Biochemist: The target is holo-[acyl-carrier-protein] synthase.

Target sequence: MLLVCHINTSHQGRISVIIGIGIDLVECGRFLDWSAFKKQRIFTKKELEYADNDNANSERHLANFWAAREAFLKAIGTGFGDDIAFSDVSVAHNDAGRPELLITGGAKAALKELSGGNVNIHLSITDQSDYCAAMVVIETK

Starting binder sequence: MVSLDLEFRENRDPDAKYKYSAVGRAYIENKQGKIYEFDVELGSNDKDELEEFIKLVKKAMEEMAQ

Predicted structure:
């Protein structure tokens, strides 16, 4: 499954700069056959706890979190590796229950180098049938 | 408002990762009047799967436009 998104010019009534846009799609059942041990290597403790609280949809939540993480990496034009750990990009939920990206460690450093650090990160997560999609837009404040 | 204008392609290269792709332009205008324009390429080895991806991408764009 390949999704390629390129940074484009934006038309705005107020000046802002698009740092990057990423989209990723993941099968909702991507993690059904994974052991708890394998999931712990990929997902944060908070992500696993959130998914376990809705046990009937646990793997669907994990697929959503993976798609969001991959969309972010595409938006900044990099991947996981020596500089960016899996735990550096995760999904948290605000007081209203909306998903938001939590960026730490090497991912935060990469974002700062790309953008100067003062950005808004917008996240959209949706699913239908057997697939989920996440979209990330990163723009200057 | 969102727009997803994609052209279907069949990849005849036997070394290609995906047999089918949909390639084109995406446009999102949110309620604050901000515009996001970008290139999109979706690939799959199954035509029906590719159509599902297109629908799902458009749905994600619509949610971003809110």
């Amino acid at each position: 499954m390949l999704l390629v998104c390129h940074i484009n010019t934006s038309h705005q009534g107020r000046i802002s700069v698009i740092i990057g846009i990423g989209i990723d799609l993941v099968e909702c059942g991507r993690f059904l056959d994974w052991s708890a041990f394998k999931k712990q290597r990929i997902f944060t403790k908070k992500e696993l706890e959130y998914a376990d609280n809705d046990n009937a949809n646990s793997e669907r939540h994990l697929a959503n979190f993976w798609a969001a993480r991959e969309a972010f990496l595409k938006a900044i034009g990099t991947g996981f590796g020596d500089d960016i750990a899996f735990s550096d990009v995760s999904v948290a939920h605000n007081d209203a229950g909306r998903p938001e990206l939590l960026i730490t460690g090497g991912a935060k450093a990469a974002l700062k180098e790309l953008s100067g650090g003062n950005v808004n990160i917008h996240l959209s997560i949706t699913d239908q049938s057997d697939y989920c999609a996440a979209m990330v837009v990163i723009e200057t404040k | 408002m969102v727009s997803l204008d994609l052209e279907f392609r069949e990849n005849r290269d036997p070394d290609a990762k995906y047999k089918y792709s949909a390639v084109g332009r995406a446009y999102i205008e949110n309620k604050q009047g901000k515009i996001y324009e970008f290139d999109v390429e979706l690939g799959s080895n199954d035509k029906d799967e590719l159509e599902e991806f297109i629908k799902l991408v458009k749905k994600a764009m619509e949610e971003m436009a809110q």

Structural biologist: Every structure and binding effect discussed here is predicted; none is measured.

Biochemist: Binder F38, on strand 4, rests against target C5, I21, I23 and M135. Would F38->R hurt binding?

Structural biologist: Yes, it's predicted to hurt badly. The mutant has no reliable docked arrangement, probably because this hydrophobic patch cannot accommodate a charge. F38 stays.

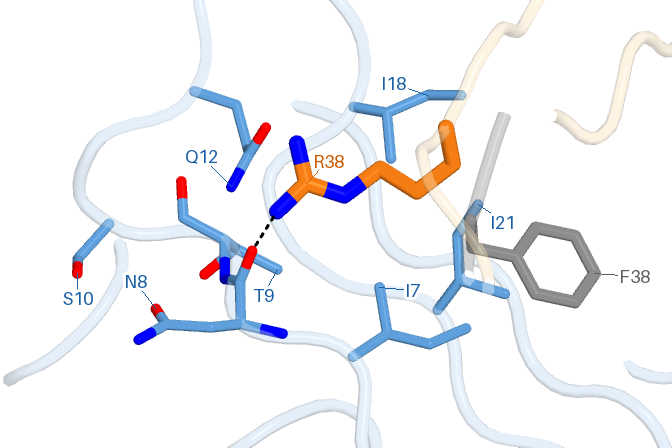
F38->R near target I7, I18 and I21, with the old side chain gray, the new one orange and target residues blue. Here and below, any dashes link polar atoms that lie close in one sampled model; some don't hold up in repeat predictions, and the text doesn't count them.

Biochemist: On that strand, V40 grazes target L3. Would ordering V40->L give me a better binder?

Structural biologist: Yes, a better one by prediction, and it becomes the parent for further substitutions. Leucine settles against target L3, its extra carbon presumably closing a gap.

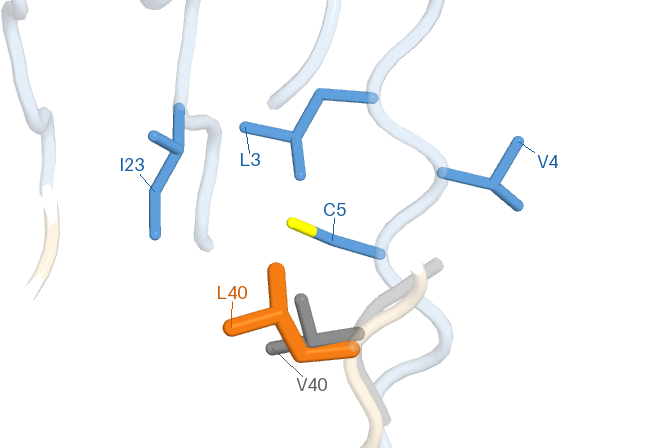
V40->L beside target L3, V4, C5 and I23.

Biochemist: Also on strand 4, Y36 contacts target I18 and V137 and hydrogen-bonds to E139, while D39 skims target V4, H6 and N8. How does Y36->H with D39->E change binding?

Structural biologist: It should erode binding sharply, so the parent stays. Binder E39 pairs backbones with target H6, but H36 retains only target I18. Losing tyrosine's broader coverage may be responsible, though the substitutions aren't separated here.

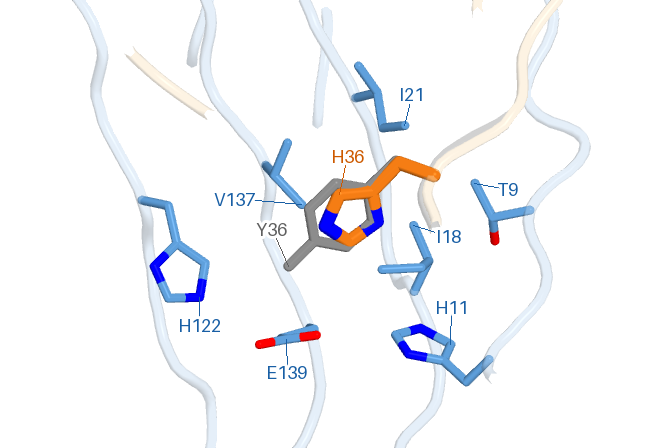
Y36->H with target I18, V137 and E139.

Biochemist: L56, on the binder's helix, meets target L25, D127, Q128 and Y131. Does L56->K improve affinity?

Structural biologist: No, predicted affinity drops steeply, and leucine stays. No convincing complex emerges. Burying lysine's charge probably costs more than nearby target D127 can repay.

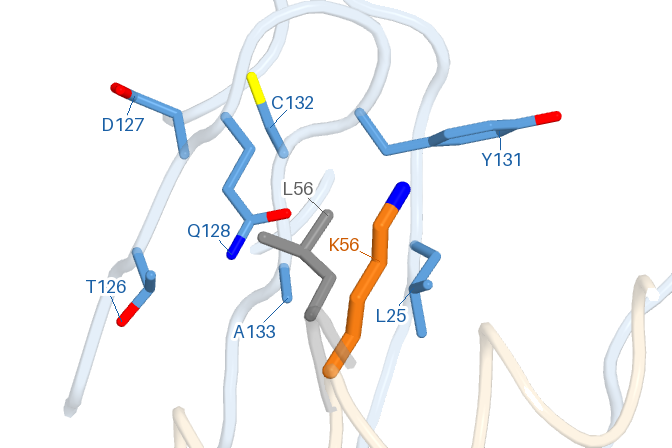
L56->K among target L25, D127, Q128 and Y131.

Biochemist: Binder G43, on strand 4, has no stable contact, and F53, on the helix, touches target L25 and Y131. True or false: G43->A with F53->N strengthens binding.

Structural biologist: True, modelled binding improves, making this the parent. Binder A43 touches target L2 and bonds to its backbone; N53 keeps both old partners and adds target M1. Alanine, being less flexible than glycine, may steady the strand pairing, but either substitution could deserve the credit.

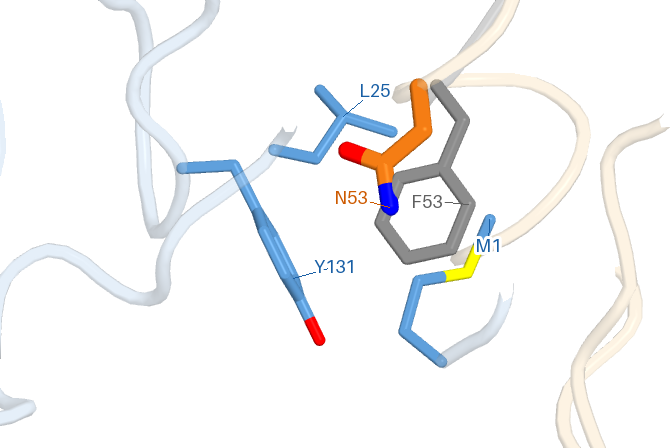
F53->N beside target M1, L25 and Y131.

Biochemist: The helix's E49 hydrogen-bonds to target Y131 but lies near the like-charged target E27. Would E49->F hurt binding?

Structural biologist: Yes, it's expected to hurt greatly, so E49 remains. Phenylalanine touches target Y131 without the hydrogen bond, and binder N53 loses that tyrosine. A bulky ring may disturb this corner.

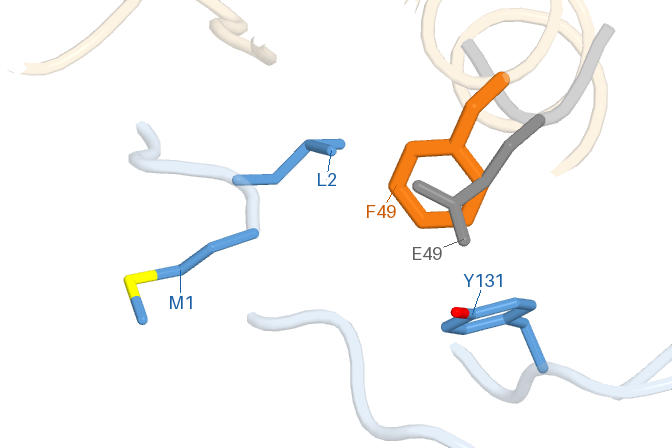
E49->F near target M1, L2 and Y131.

Biochemist: G33, on binder strand 4, brushes target R14. Would G33->H give me a better binder?

Structural biologist: No, likely an equivalent one, and the parent stands. Histidine finds no lasting partner, which may explain the indifference.

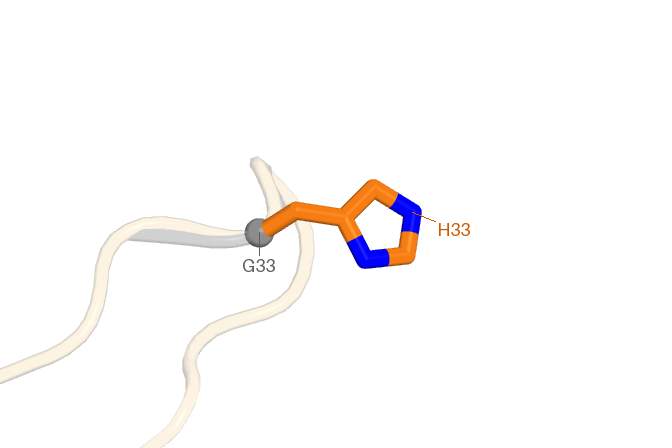
G33->H, with the old binder laid onto the new pose and no target residue close enough to draw.

Biochemist: Binder N53 lies against target M1, L25 and Y131. Briefly, what does N53->Q do to binding?

Structural biologist: It erodes predicted binding, so asparagine stays. Glutamine keeps target M1 and L25 but loses Y131. Its extra length seems to fit poorly, despite contacts gained elsewhere.

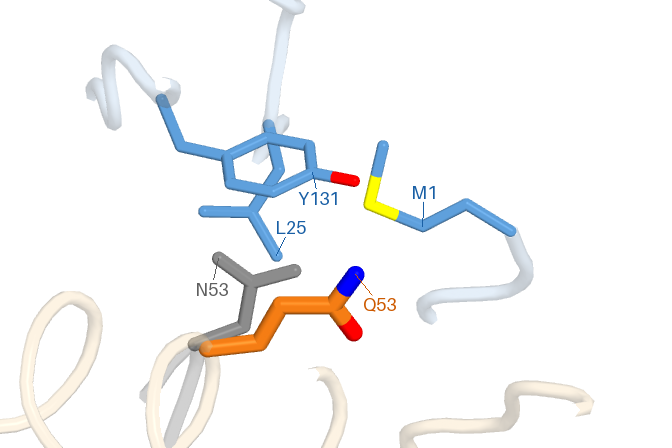
N53->Q with target M1, L25 and Y131.

Biochemist: Binder Y36 touches target I18 and V137, E41 pairs backbones with target V4, and the helix's E63 skims target S124 through T126. Do Y36->F, E41->Q and E63->G improve affinity?

Structural biologist: No, computed affinity drops, and none is kept. Positions 36 and 41 hold those contacts, while G63 grazes only target S124. The contacts explain little; glycine might weaken the helix, or tyrosine's hydroxyl might matter.

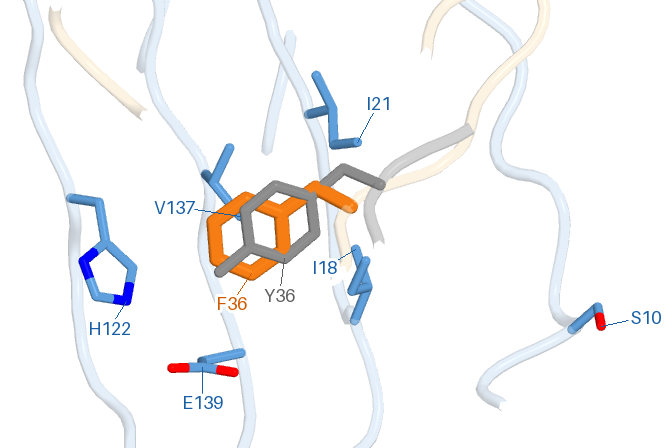
Y36->F near target I18, V137 and E139.

Biochemist: Binder F38 covers target C5, I21, I23 and M135. On the helix, A60's backbone bonds to target S124, and E63 brushes that same target strand. True or false: F38->M, A60->V and E63->Q together strengthen binding.

Structural biologist: True, binding should improve, and this mutant becomes the parent. M38 retains target C5, I21 and M135. V60 keeps its bond and fills in against target S124 through T126 and A133 through M135. Q63 hydrogen-bonds to target S124, T126 and the I125 backbone. Fuller packing and new bonds plausibly both help, though their shares are unknown.

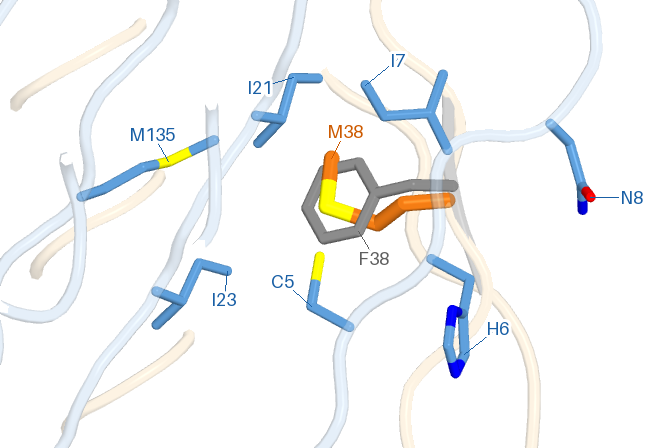
F38->M among target C5, I21, I23 and M135.

Biochemist: On the helix, E52 just reaches target Q128, while L56 nestles among target L25, T126, D127 and Y131 through A133. Would E52->M with L56->F hurt binding?

Structural biologist: Yes, the predicted loss is large, so the parent stays. M52 gains target Y131, but F56 touches only target Q128 and Y131. The ring probably cannot fit leucine's niche, although methionine may contribute too.

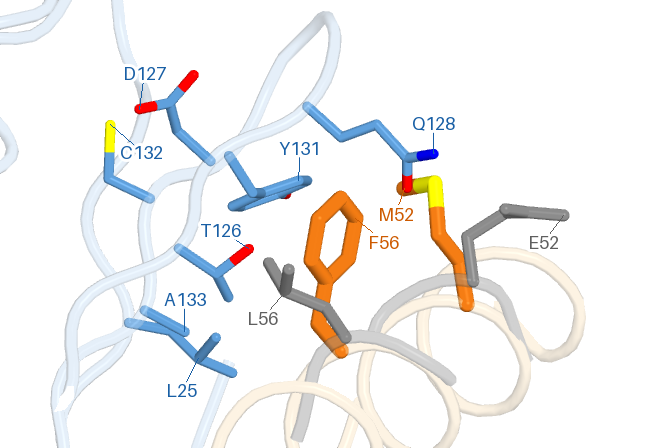
L56->F and E52->M near target L25, Q128, Y131 and A133.

Biochemist: Binder K34, on strand 4, forms a salt bridge with target E139. On the helix, E51 has no regular partner, and Q63 bonds to target S124 through T126. Would ordering K34->T, E51->K and Q63->K get me a better binder?

Structural biologist: No, an equivalent one is predicted, and the parent stands. T34 hydrogen-bonds to target R14, K51 stays free, and K63 keeps the bond to target I125's backbone. The salt bridge appears replaceable.

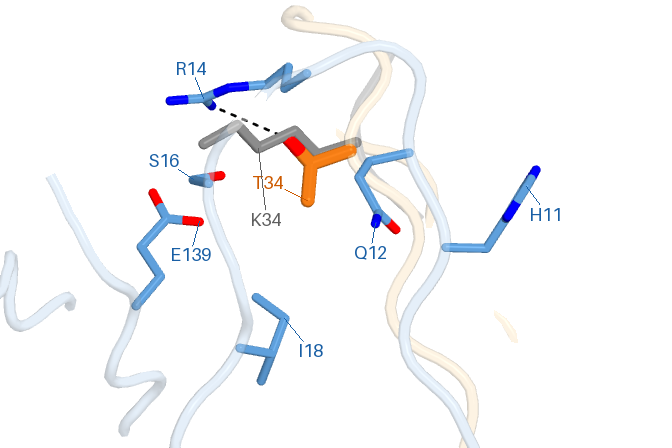
K34->T with target R14, S16 and E139.

Biochemist: Binder I35 skims target S10 through Q12 and I18; E49 touches target M1 and Y131; and M64, late in the helix, spans target H122 through S124 and M135 through V137. How do I35->E, E49->I and M64->F change binding?

Structural biologist: They should leave it as is, and aren't carried forward. E35 grazes target I18, I49 touches target Y131, and F64 retains target H122, M135 and V137. Hydrophobic contact may suffice at 49 and 64, suggesting that E49->F suffers from shape more than from a missing hydrogen bond.

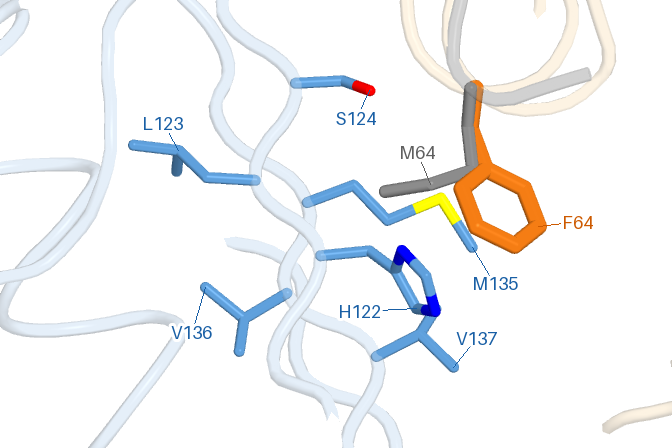
M64->F against target H122, M135 and V137.

Biochemist: Binder D39 pairs backbones with target H6 and hydrogen-bonds to target N8. Does D39->G improve affinity?

Structural biologist: No, expected affinity is steady, and aspartate stays. Glycine loses the bond to target N8 but preserves the backbone pairing, which seems the more important part.

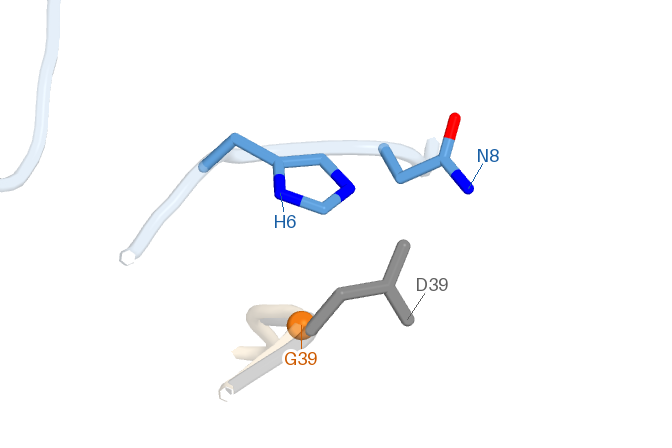
D39->G beside target H6 and N8.

Biochemist: In this parent, L56 occupies its niche by target L25, T126, D127 and Y131 through A133. True or false: L56->K strengthens binding here.

Structural biologist: False; modelled binding gets much weaker, so leucine remains. Lysine touches target Y131 and hydrogen-bonds to target S129, leaving the other partners. Its charge apparently favors a polar setting over the niche.

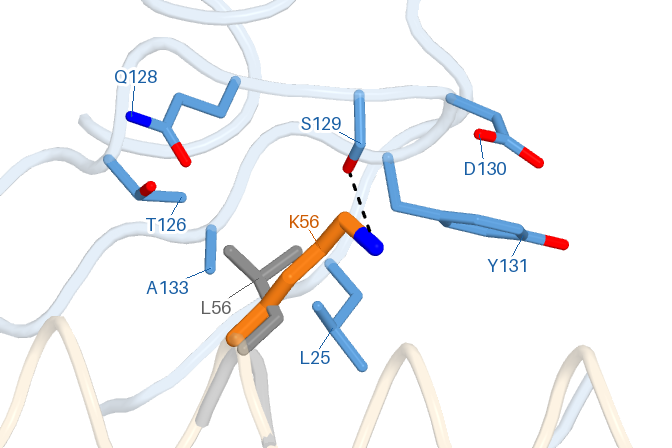
L56->K near target L25, S129, Y131 and A133.

Biochemist: The binder's strand residue L42 touches target M1 and L3, and its helix residue V57 touches target L25. Would L42->V with V57->A hurt binding?

Structural biologist: Yes, it's predicted to hurt, and neither is kept. V42 only brushes target V4, and A57 scarcely reaches target I23 and L25. Shorter side chains probably leave gaps, though I can't apportion the loss.

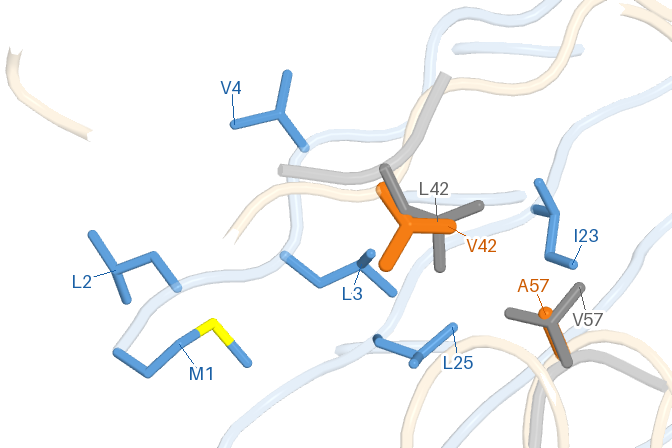
L42->V and V57->A with target M1, L3, I23 and L25.

Biochemist: Binder K34 pairs with target E139, D39 bonds to target H6 and N8, and E49 meets target M1 and Y131. Would K34->R, D39->E and E49->D make a better binder?

Structural biologist: No, an equivalent one by prediction, so the parent stays. Each charge is conserved, and the salt bridge and the bonds to target H6 and Y131 survive. Tolerance of D39->E here points toward Y36->H as the cause of that earlier loss.

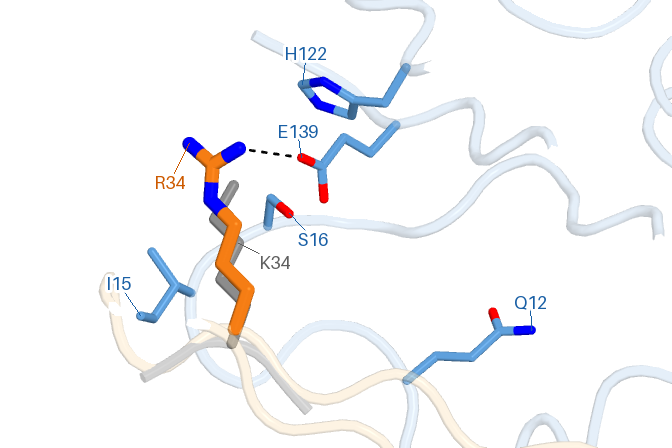
K34->R near target S16, H122 and E139.

Biochemist: E37, on binder strand 4, pairs backbones with target N8. How does E37->L change binding?

Structural biologist: It leaves computed binding as is, and isn't adopted. Leucine's backbone bonds to target N8 and T9, so the side chain probably matters little.

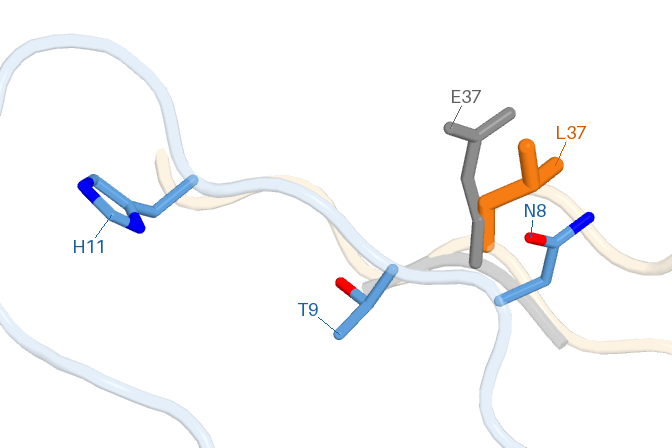
E37->L beside target N8, T9 and H11.

Biochemist: Which design is best overall?

Structural biologist: The one carrying F38->M, V40->L, G43->A, F53->N, A60->V and E63->Q. It is predicted to bind far better than the start, with a confidently modelled interface.

Its sequence: MVSLDLEFRENRDPDAKYKYSAVGRAYIENKQGKIYEMDLELASNDKDELEENIKLVKKVMEQMAQ

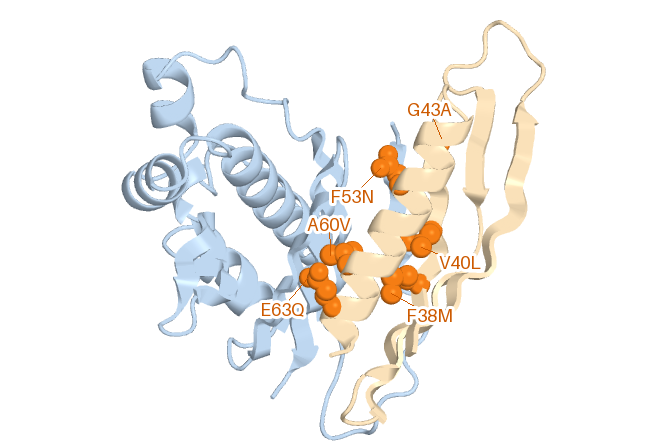
The final complex, with the target pale blue, the binder pale orange and side chains that differ from the start as orange spheres.

Biochemist: What does this target want from a binder?

Structural biologist: The predictions favor a strand whose backbone, at 37, 39, 41 and 43, pairs with target N8, H6, V4 and L2. The side chains at 37 and 39 can vary. The alternating positions cover hydrophobic target surface, favoring tyrosine at 36, methionine or phenylalanine at 38, and leucine at 40 and 42.

On the binder's helix, they favor asparagine over glutamine at 53, leucine at 56 and a large hydrophobic residue at 64. Valines at 57 and 60 and glutamine at 63 also look suitable, though only combined substitutions support them. The predictions argue against positive charge at 38 or 56, phenylalanine at 49 and probably 56, histidine at 36, and shortening 42 and 57 together.